A minibinder against a 4Fe-4S ferredoxin-type protein

The target is a 4Fe-4S ferredoxin-type domain-containing protein from an Anaerolineae bacterium: MAKRRGLVVNLERCTGCFACEVACKQEHNLPEGEKWIHVETLGPYEVNGELAMDFVPLATDKCDFCKSRVAAGREPFCVETCPTQALALHDEEQILCLLRTGPRIQICKMGD

The starting binder has 66 residues: GPSVKLKPAELSDEDLRKILDLMKKGIPNLHLIVDKNGNPRFFISKDGNLTEISHEKMAELILAAQ

Modelled complex:
């Protein structure tokens, strides 16, 4: 019944807009300065002689995959709120497929 | 010897599953990021800091998880 899923970021869609941080703070009523998901940057680094960077949403160990929300049949709020649909929950088989053949991804956190 | 490369296309499904298992229960806050050069990079976030883990160290952790 319960399949292991991970919070995955499509790095080609993420714009670093911080909507995921805001949604997470709102859903869990987090105090100022506390983040269970945090947008960082990777870079700068070189790609074919040009500087590049990525926006990388990172889940901390406090992230609980929005278990109360999921138990009610809904997606994590960071996933639901993402305007470019960069964040998604995928099961392990989907993650393996994406790693081999899909867009550039980040595996933000693996769940149960 | 030369650096160990952990490209997803070059890893078996078994090895990829071991990496995912490390993210769940072996190393909390472990992140896998595929950069624009197509290279997987591994990071641990702790107390607001990111620390990159080398491919060599990741290979050691994967082997130790068996």
């Amino acid at each position: 019944m319960a399949k292991r899923r991970g919070l995955v970021v499509n790095l080609e869609r993420c714009t670093g807009c911080f909507a995921c941080e805001v949604a997470c703070k709102q859903e869990h009523n987090l105090p100022e300065g506390e983040k269970w998901i945090h947008v960082e940057t990777l870079g700068p680094y070189e790609v074919n002689g040009e500087l590049a960077m990525d926006f990388v949403p990172l889940a901390t160990d406090k992230c609980d995959f929005c278990k109360s929300r999921v138990a009610a049949g809904r997606e994590p709020f960071c996933v639901e709120t993402c305007p470019t649909q960069a964040l998604a929950l995928h099961d392990e088989e989907q993650i393996l497929c994406l790693l081999r053949t899909g867009p550039r991804i980040q595996i933000c956190k693996m769940g149960d | 010897g030369p650096s160990v490369k952990l490209k997803p296309a070059e890893l078996s499904d078994e090895d990829l599953r071991k990496i995912l298992d490390l993210m769940k229960k072996g190393i909390p806050n472990l992140h896998l990021i595929v950069d624009k050069n197509g290279n997987p990079r591994f990071f641990i976030s702790k107390d607001g800091n990111l620390t990159e883990i080398s491919h060599e160290k990741m290979a050691e952790l994967i082997l130790a998880a068996q």

The binder's first helix lies against the target helix carrying E92, L96 and R100. Its first strand pairs with the target backbone at I105 and I107, and the following loop reaches target Y45. All structures and changes in binding described here are computed rather than measured. Each variant is built on the best design so far, the incumbent, and compared with it. Mutations are always in the binder.

1. K24R with V34P scores about level with the starting design. The arginine, in the first helix, gains salt bridges to target E92 and D112. Proline has no amide hydrogen, and the strand loses its backbone hydrogen bond to target I105. Gain and loss may cancel, and neither mutation is kept.

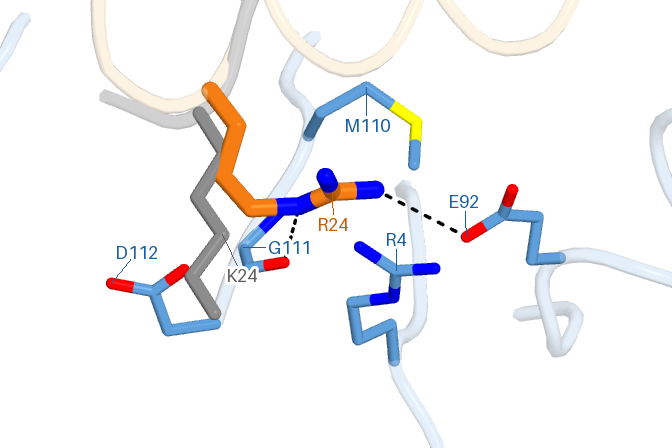
K24R, with the old side chain gray, the new one orange, and target R4, E92, M110, G111 and D112 blue. Only one of the repeated predictions is pictured each time, with dashes for its possible hydrogen bonds; the description keeps to bonds found in a majority of the models.

2. L32W with F43K also leaves predicted binding essentially unchanged. Strand position 32 gives up its packing and backbone pairing with target I107 for a backbone hydrogen bond to target Q106. On the second strand, position 43 trades contact with target L42 for a salt bridge to target E40, which may compensate.

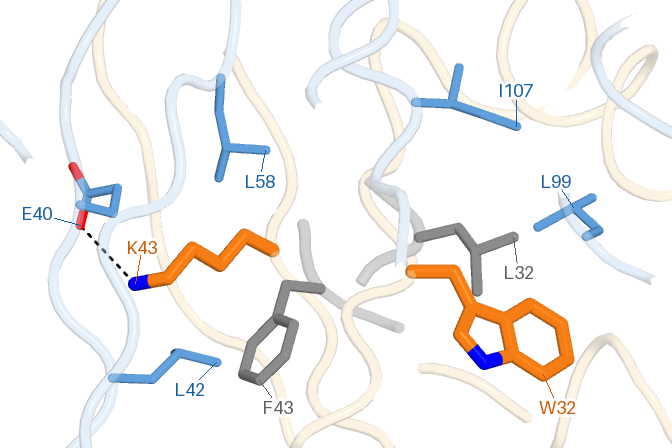
L32W and F43K with target E40, L42, L58, L99 and I107.

3. A9K with K24R is predicted to strengthen binding and becomes the incumbent. The loop lysine lies against target R100, which alanine hardly reached, while the arginine adds contact with target R4. Both pair like charges, so any benefit plausibly comes from the packing of long side chains. Their separate contributions are unknown.

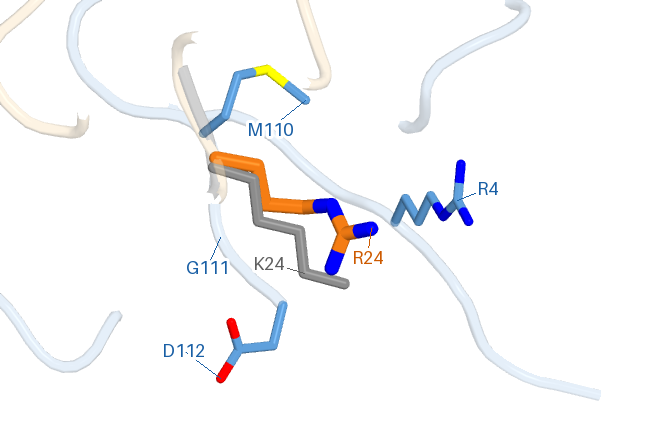
K24R with target R4, M110, G111 and D112.

4. I33L with D35L scores below the incumbent. Leucine at strand position 33 reaches target L11 but leaves target V56 and Q106. Position 35 still touches target Y45, yet the next loop loses hydrogen bonds to the backbone of target M53 and E46. The strand and loop may be seated less well.

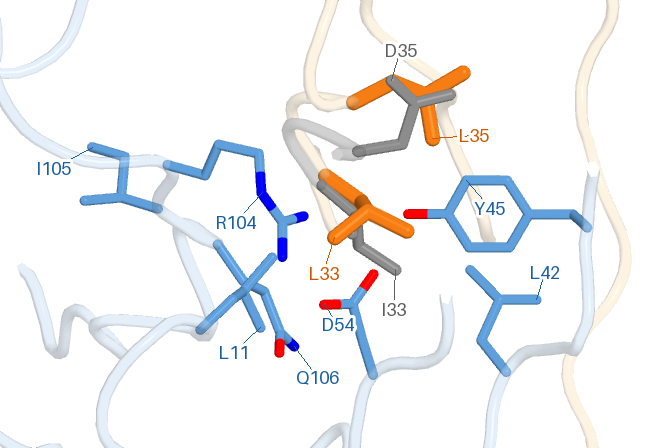
I33L and D35L with target L11, L42, Y45 and Q106.

5. L20I with L32E is predicted to weaken binding greatly. No reliable pose emerges, so only the old contacts can be read: binder L20 sat against target E92, I95 and M110, and binder L32 against target I107. Burying a carboxylate beside that isoleucine is a likely cost, though the branched isoleucine in the helix could contribute.

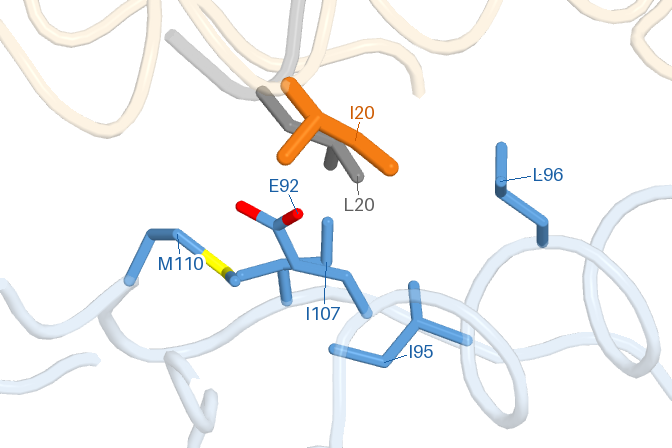
L20I with target E92, I95, L96, I107 and M110.

6. L32Y with V34W scores far below the incumbent. Both aromatic rings reach target L99, and the backbone pairing survives, so the contacts alone do not explain the drop. Two large rings on the same face of the strand may crowd the interface.

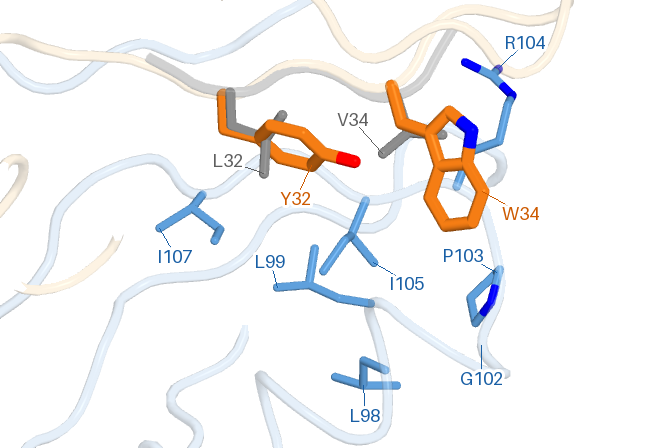
V34W and L32Y with target L99, R104, I105 and I107.

7. H31M with V34Y is likewise predicted to bind much more weakly. Methionine keeps contact with target L58 but cannot replace histidine's hydrogen bond to the backbone of target C108. Tyrosine reaches target L99 while losing the pairing with target I105. Proline lost that bond in a variant that held level, so bulk at 34 is the likelier problem.

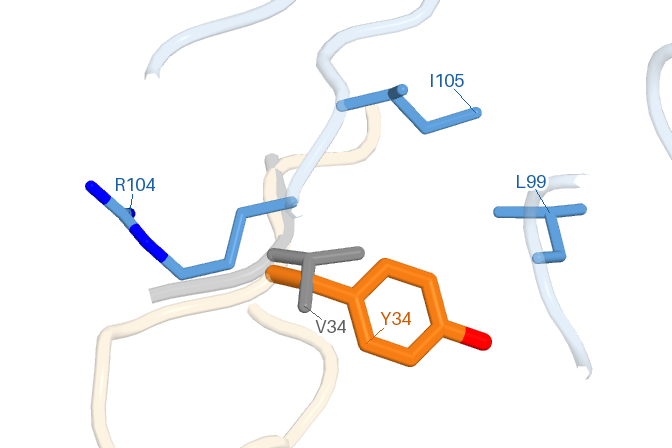
V34Y with target L99, R104 and I105.

8. L16N with I33L scores below the incumbent. The helix asparagine shifts from target L96 to L99, putting a polar amide on a hydrophobic surface. Leucine at 33 keeps the old contacts this time and adds target L11. Its presence in both this variant and variant 4 suggests a poorer fit than isoleucine, without isolating it.

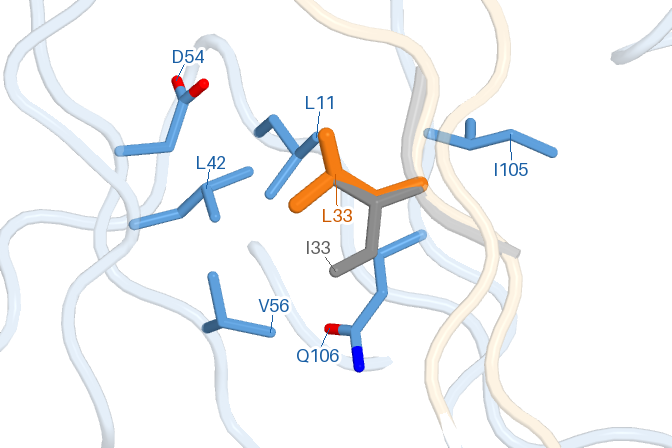
I33L with target L11, L42, V56 and Q106.

9. H31Q with S45E is predicted to bind more tightly and takes over as incumbent. Glutamine retains the contact with target L58 and the hydrogen bond to target C108, and adds packing on C108 and a hydrogen bond to target Q106. Its flexible amide seems well suited to these polar partners. On the second strand, glutamate reaches target L58 where serine had no steady contact, so either mutation may help.

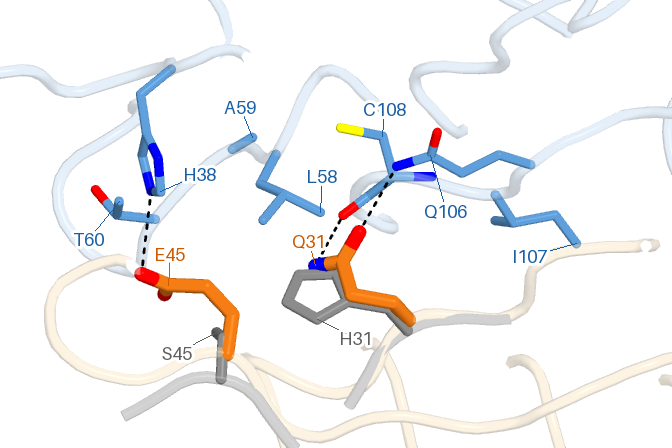
H31Q and S45E with target L58, Q106 and C108.

10. I33A with K36L is predicted to weaken binding. Alanine is too short to reach target L42 and V56. The loop leucine touches target V47 and relieves the like-charge pairing with target R104, but loses lysine's hydrogen bonds to target Y45 and M53. Both losses probably count.

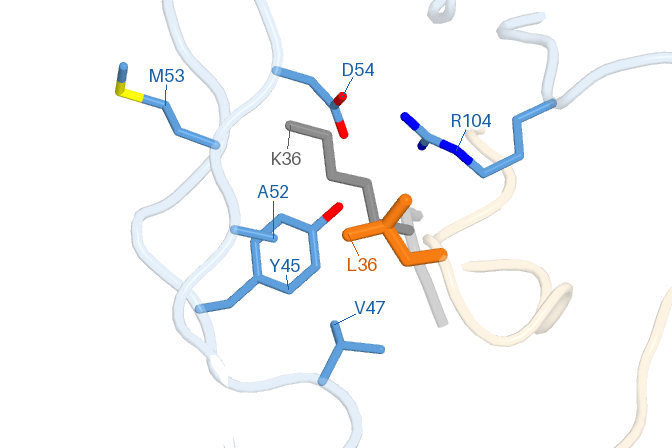
K36L with target Y45, V47, M53 and R104.

11. D13Q with G48L scores about the same as the incumbent. The helix loses its salt bridge to target R100, while the loop leucine finds target K35 and H38. Either these offset each other or neither matters much, and the incumbent stays.

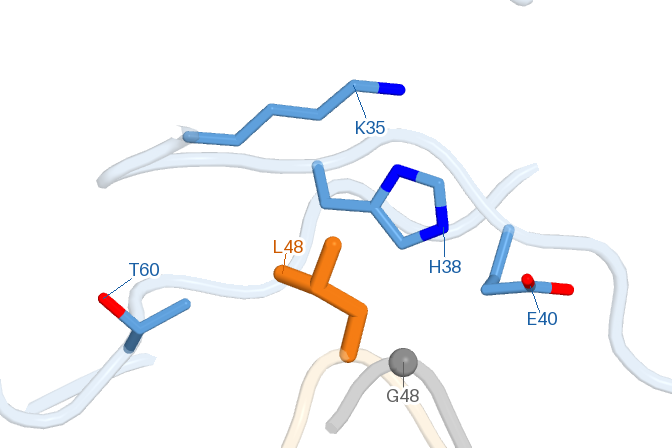
G48L with target K35, H38, E40 and T60.

12. P8E with F43E makes no clear difference to predicted binding. Loop position 8 loses its contacts with target L99 and R100, and position 43 now only grazes target L42. Both appear peripheral, although a new contact between binder R41 and target Y45 may make up some ground.

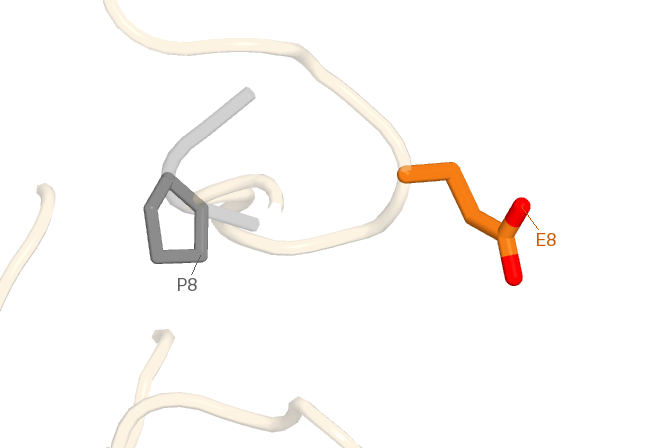
P8E, with the old binder laid onto the new pose and no target residue near enough to draw.

13. P28L with D35S scores far below the incumbent. Loop position 28 has no steady target contact before or after. Serine at 35 leaves target Y45, and binder K36 loses both its packing and its hydrogen bond there. Aspartate may hold this turn in place, though removing the proline could also disturb the binder's fold.

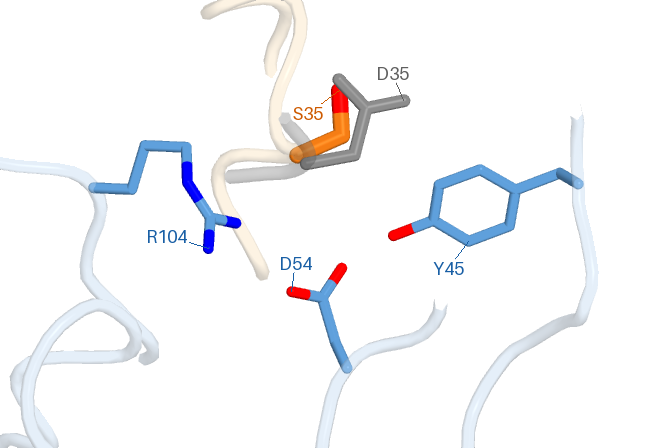
D35S with target Y45, D54 and R104.

14. E10Q with L32K is predicted to bind far more weakly, and its pose is too uncertain to interpret. Binder E10, in a loop, had no steady contact, so suspicion falls on the lysine facing target I107. Together with variant 5, this suggests that position 32 tolerates neither charge.

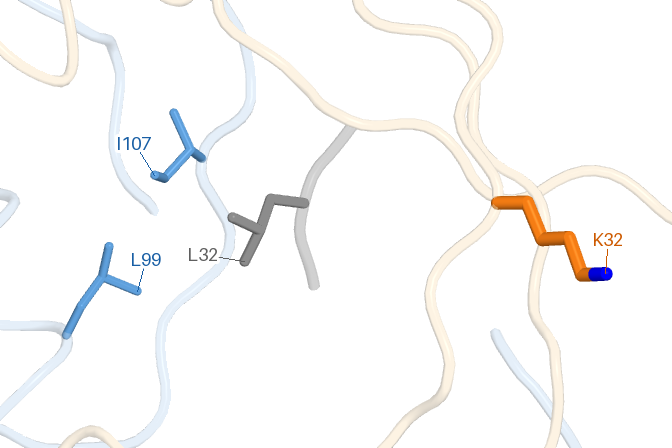
L32K, laid onto the earlier design's pose, with target L99 and I107.

15. K9R with D21Q scores level with the incumbent. Position 9, by now only brushing target R100, gains a backbone hydrogen bond to it. The helix glutamine removes a negative charge near target E92. Both look helpful, but these edge contacts seem to count for little, and neither mutation is kept.

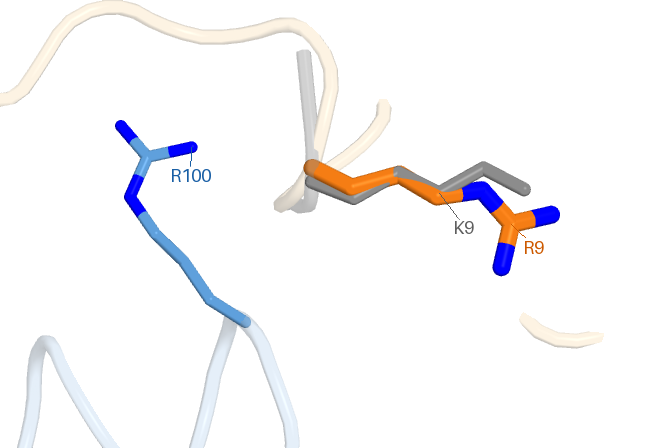
K9R with target R100.

16. L30P with N37E is predicted to weaken binding sharply. Binder L30 made only slight contact with target I107 and C108, but proline could distort the start of the pairing strand. Glutamate stays on target V47 and, lacking asparagine's side-chain donor, loses the hydrogen bond to the backbone of target E46. It also brings a like charge toward that residue.

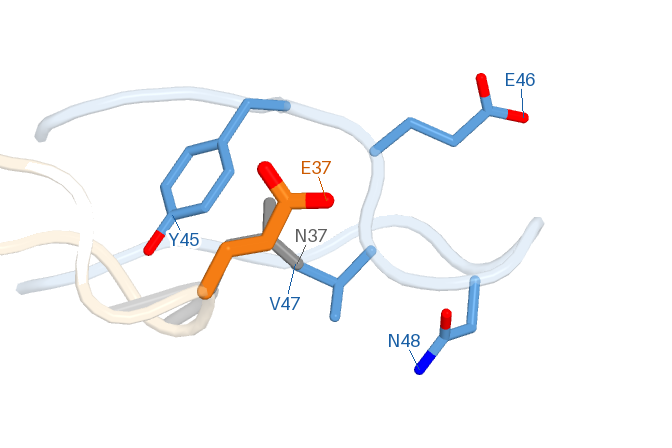
N37E with target Y45, E46, V47 and N48.

17. R24M with K36W scores below the incumbent. Methionine touches target M110 but gives up the salt bridge that arginine makes with target D112 in the incumbent. Tryptophan spreads over target Y45, V47, A52 and R104, yet loses the hydrogen bonds to Y45 and M53. As in variant 10, hydrophobic contact does not appear to replace them.

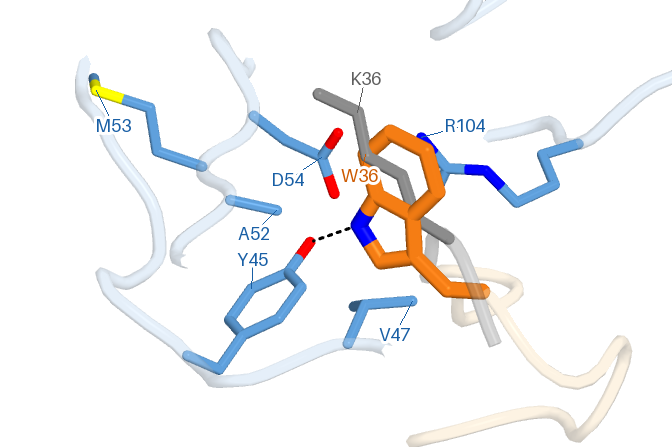
K36W with target Y45, V47, A52, M53 and R104.

18. L11I with L16A is predicted to strengthen binding and becomes the incumbent. Loop position 11 loses its backbone hydrogen bond to target R100, and alanine at 16 largely withdraws from target L96 and L99. The contacts do not explain the gain. Alanine's helix preference or small size might help the helix settle, but that is conjecture.

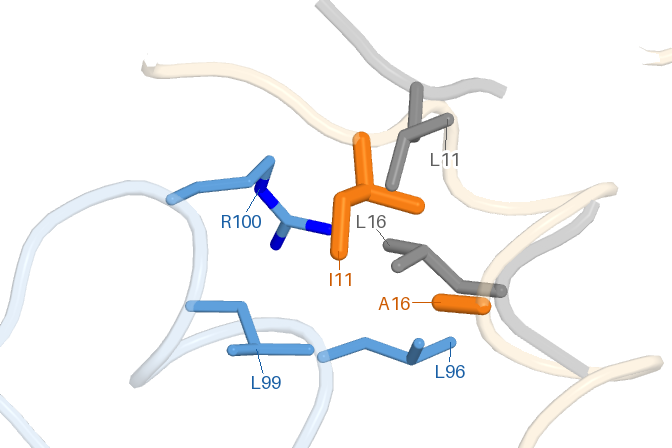
L16A and L11I with target L96, L99 and R100.

19. I33V with D35N scores below the incumbent. Valine still touches target L42, V56 and Q106, and asparagine still touches target Y45, so any cause is subtle. The missing methyl group may loosen the packing, or the lost negative charge may matter near binder K36 and target R104.

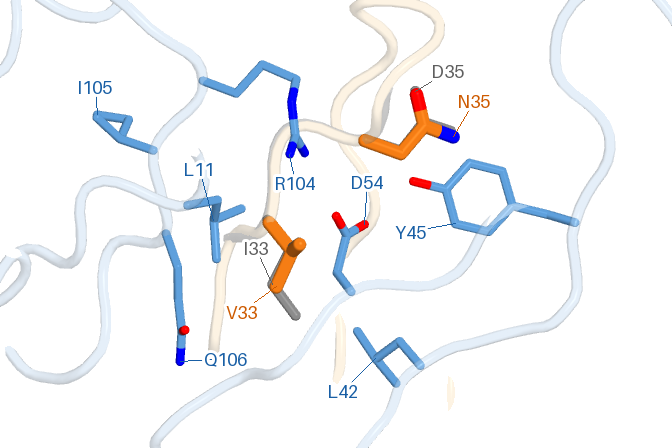
I33V and D35N with target L42, Y45, R104 and Q106.

The best design is variant 18, which carries A9K, L11I, L16A, K24R, H31Q and S45E. It scores far above the start, and its interface is predicted with confidence: GPSVKLKPKEISDEDARKILDLMRKGIPNLQLIVDKNGNPRFFIEKDGNLTEISHEKMAELILAAQ

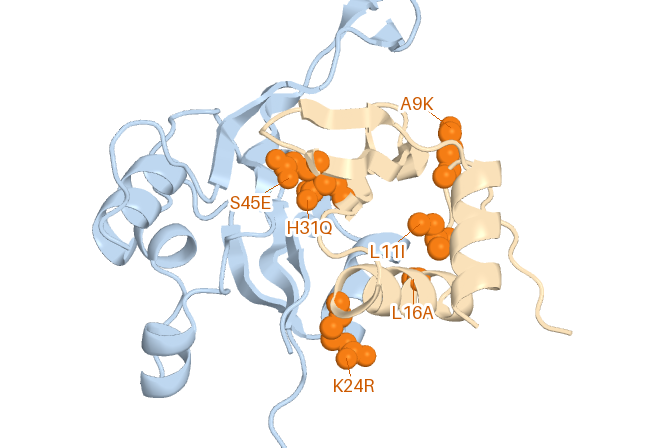
The final complex, with the target pale blue, the binder pale orange and the side chains that differ from the start as orange spheres.

The predictions favor a binder whose strand pairs with target I105 and I107, although every mutation came with a partner and single-position preferences remain inferences. That strand does best with glutamine at 31 for target Q106 and C108, leucine at 32 against target I107, isoleucine at 33 over target L42 and V56, and a compact valine at 34. Beyond it, binder D35, K36 and N37 supply packing and hydrogen bonds around target Y45, E46 and M53, and every variant that changes one of them scores lower.

In the helix, the favored design keeps L20 and M23 on target I107 and M110, R17 paired with target E92 and E93, arginine at 24 and alanine at 16. Binder E45 and L50 cover target L58, while positions 8, 13, 21, 43 and 48 look more forgiving. The predictions argue against a charge at 32, an aromatic ring at 34, any of the tested replacements for isoleucine at 33, and trading the loop's hydrogen bonds for hydrophobic bulk.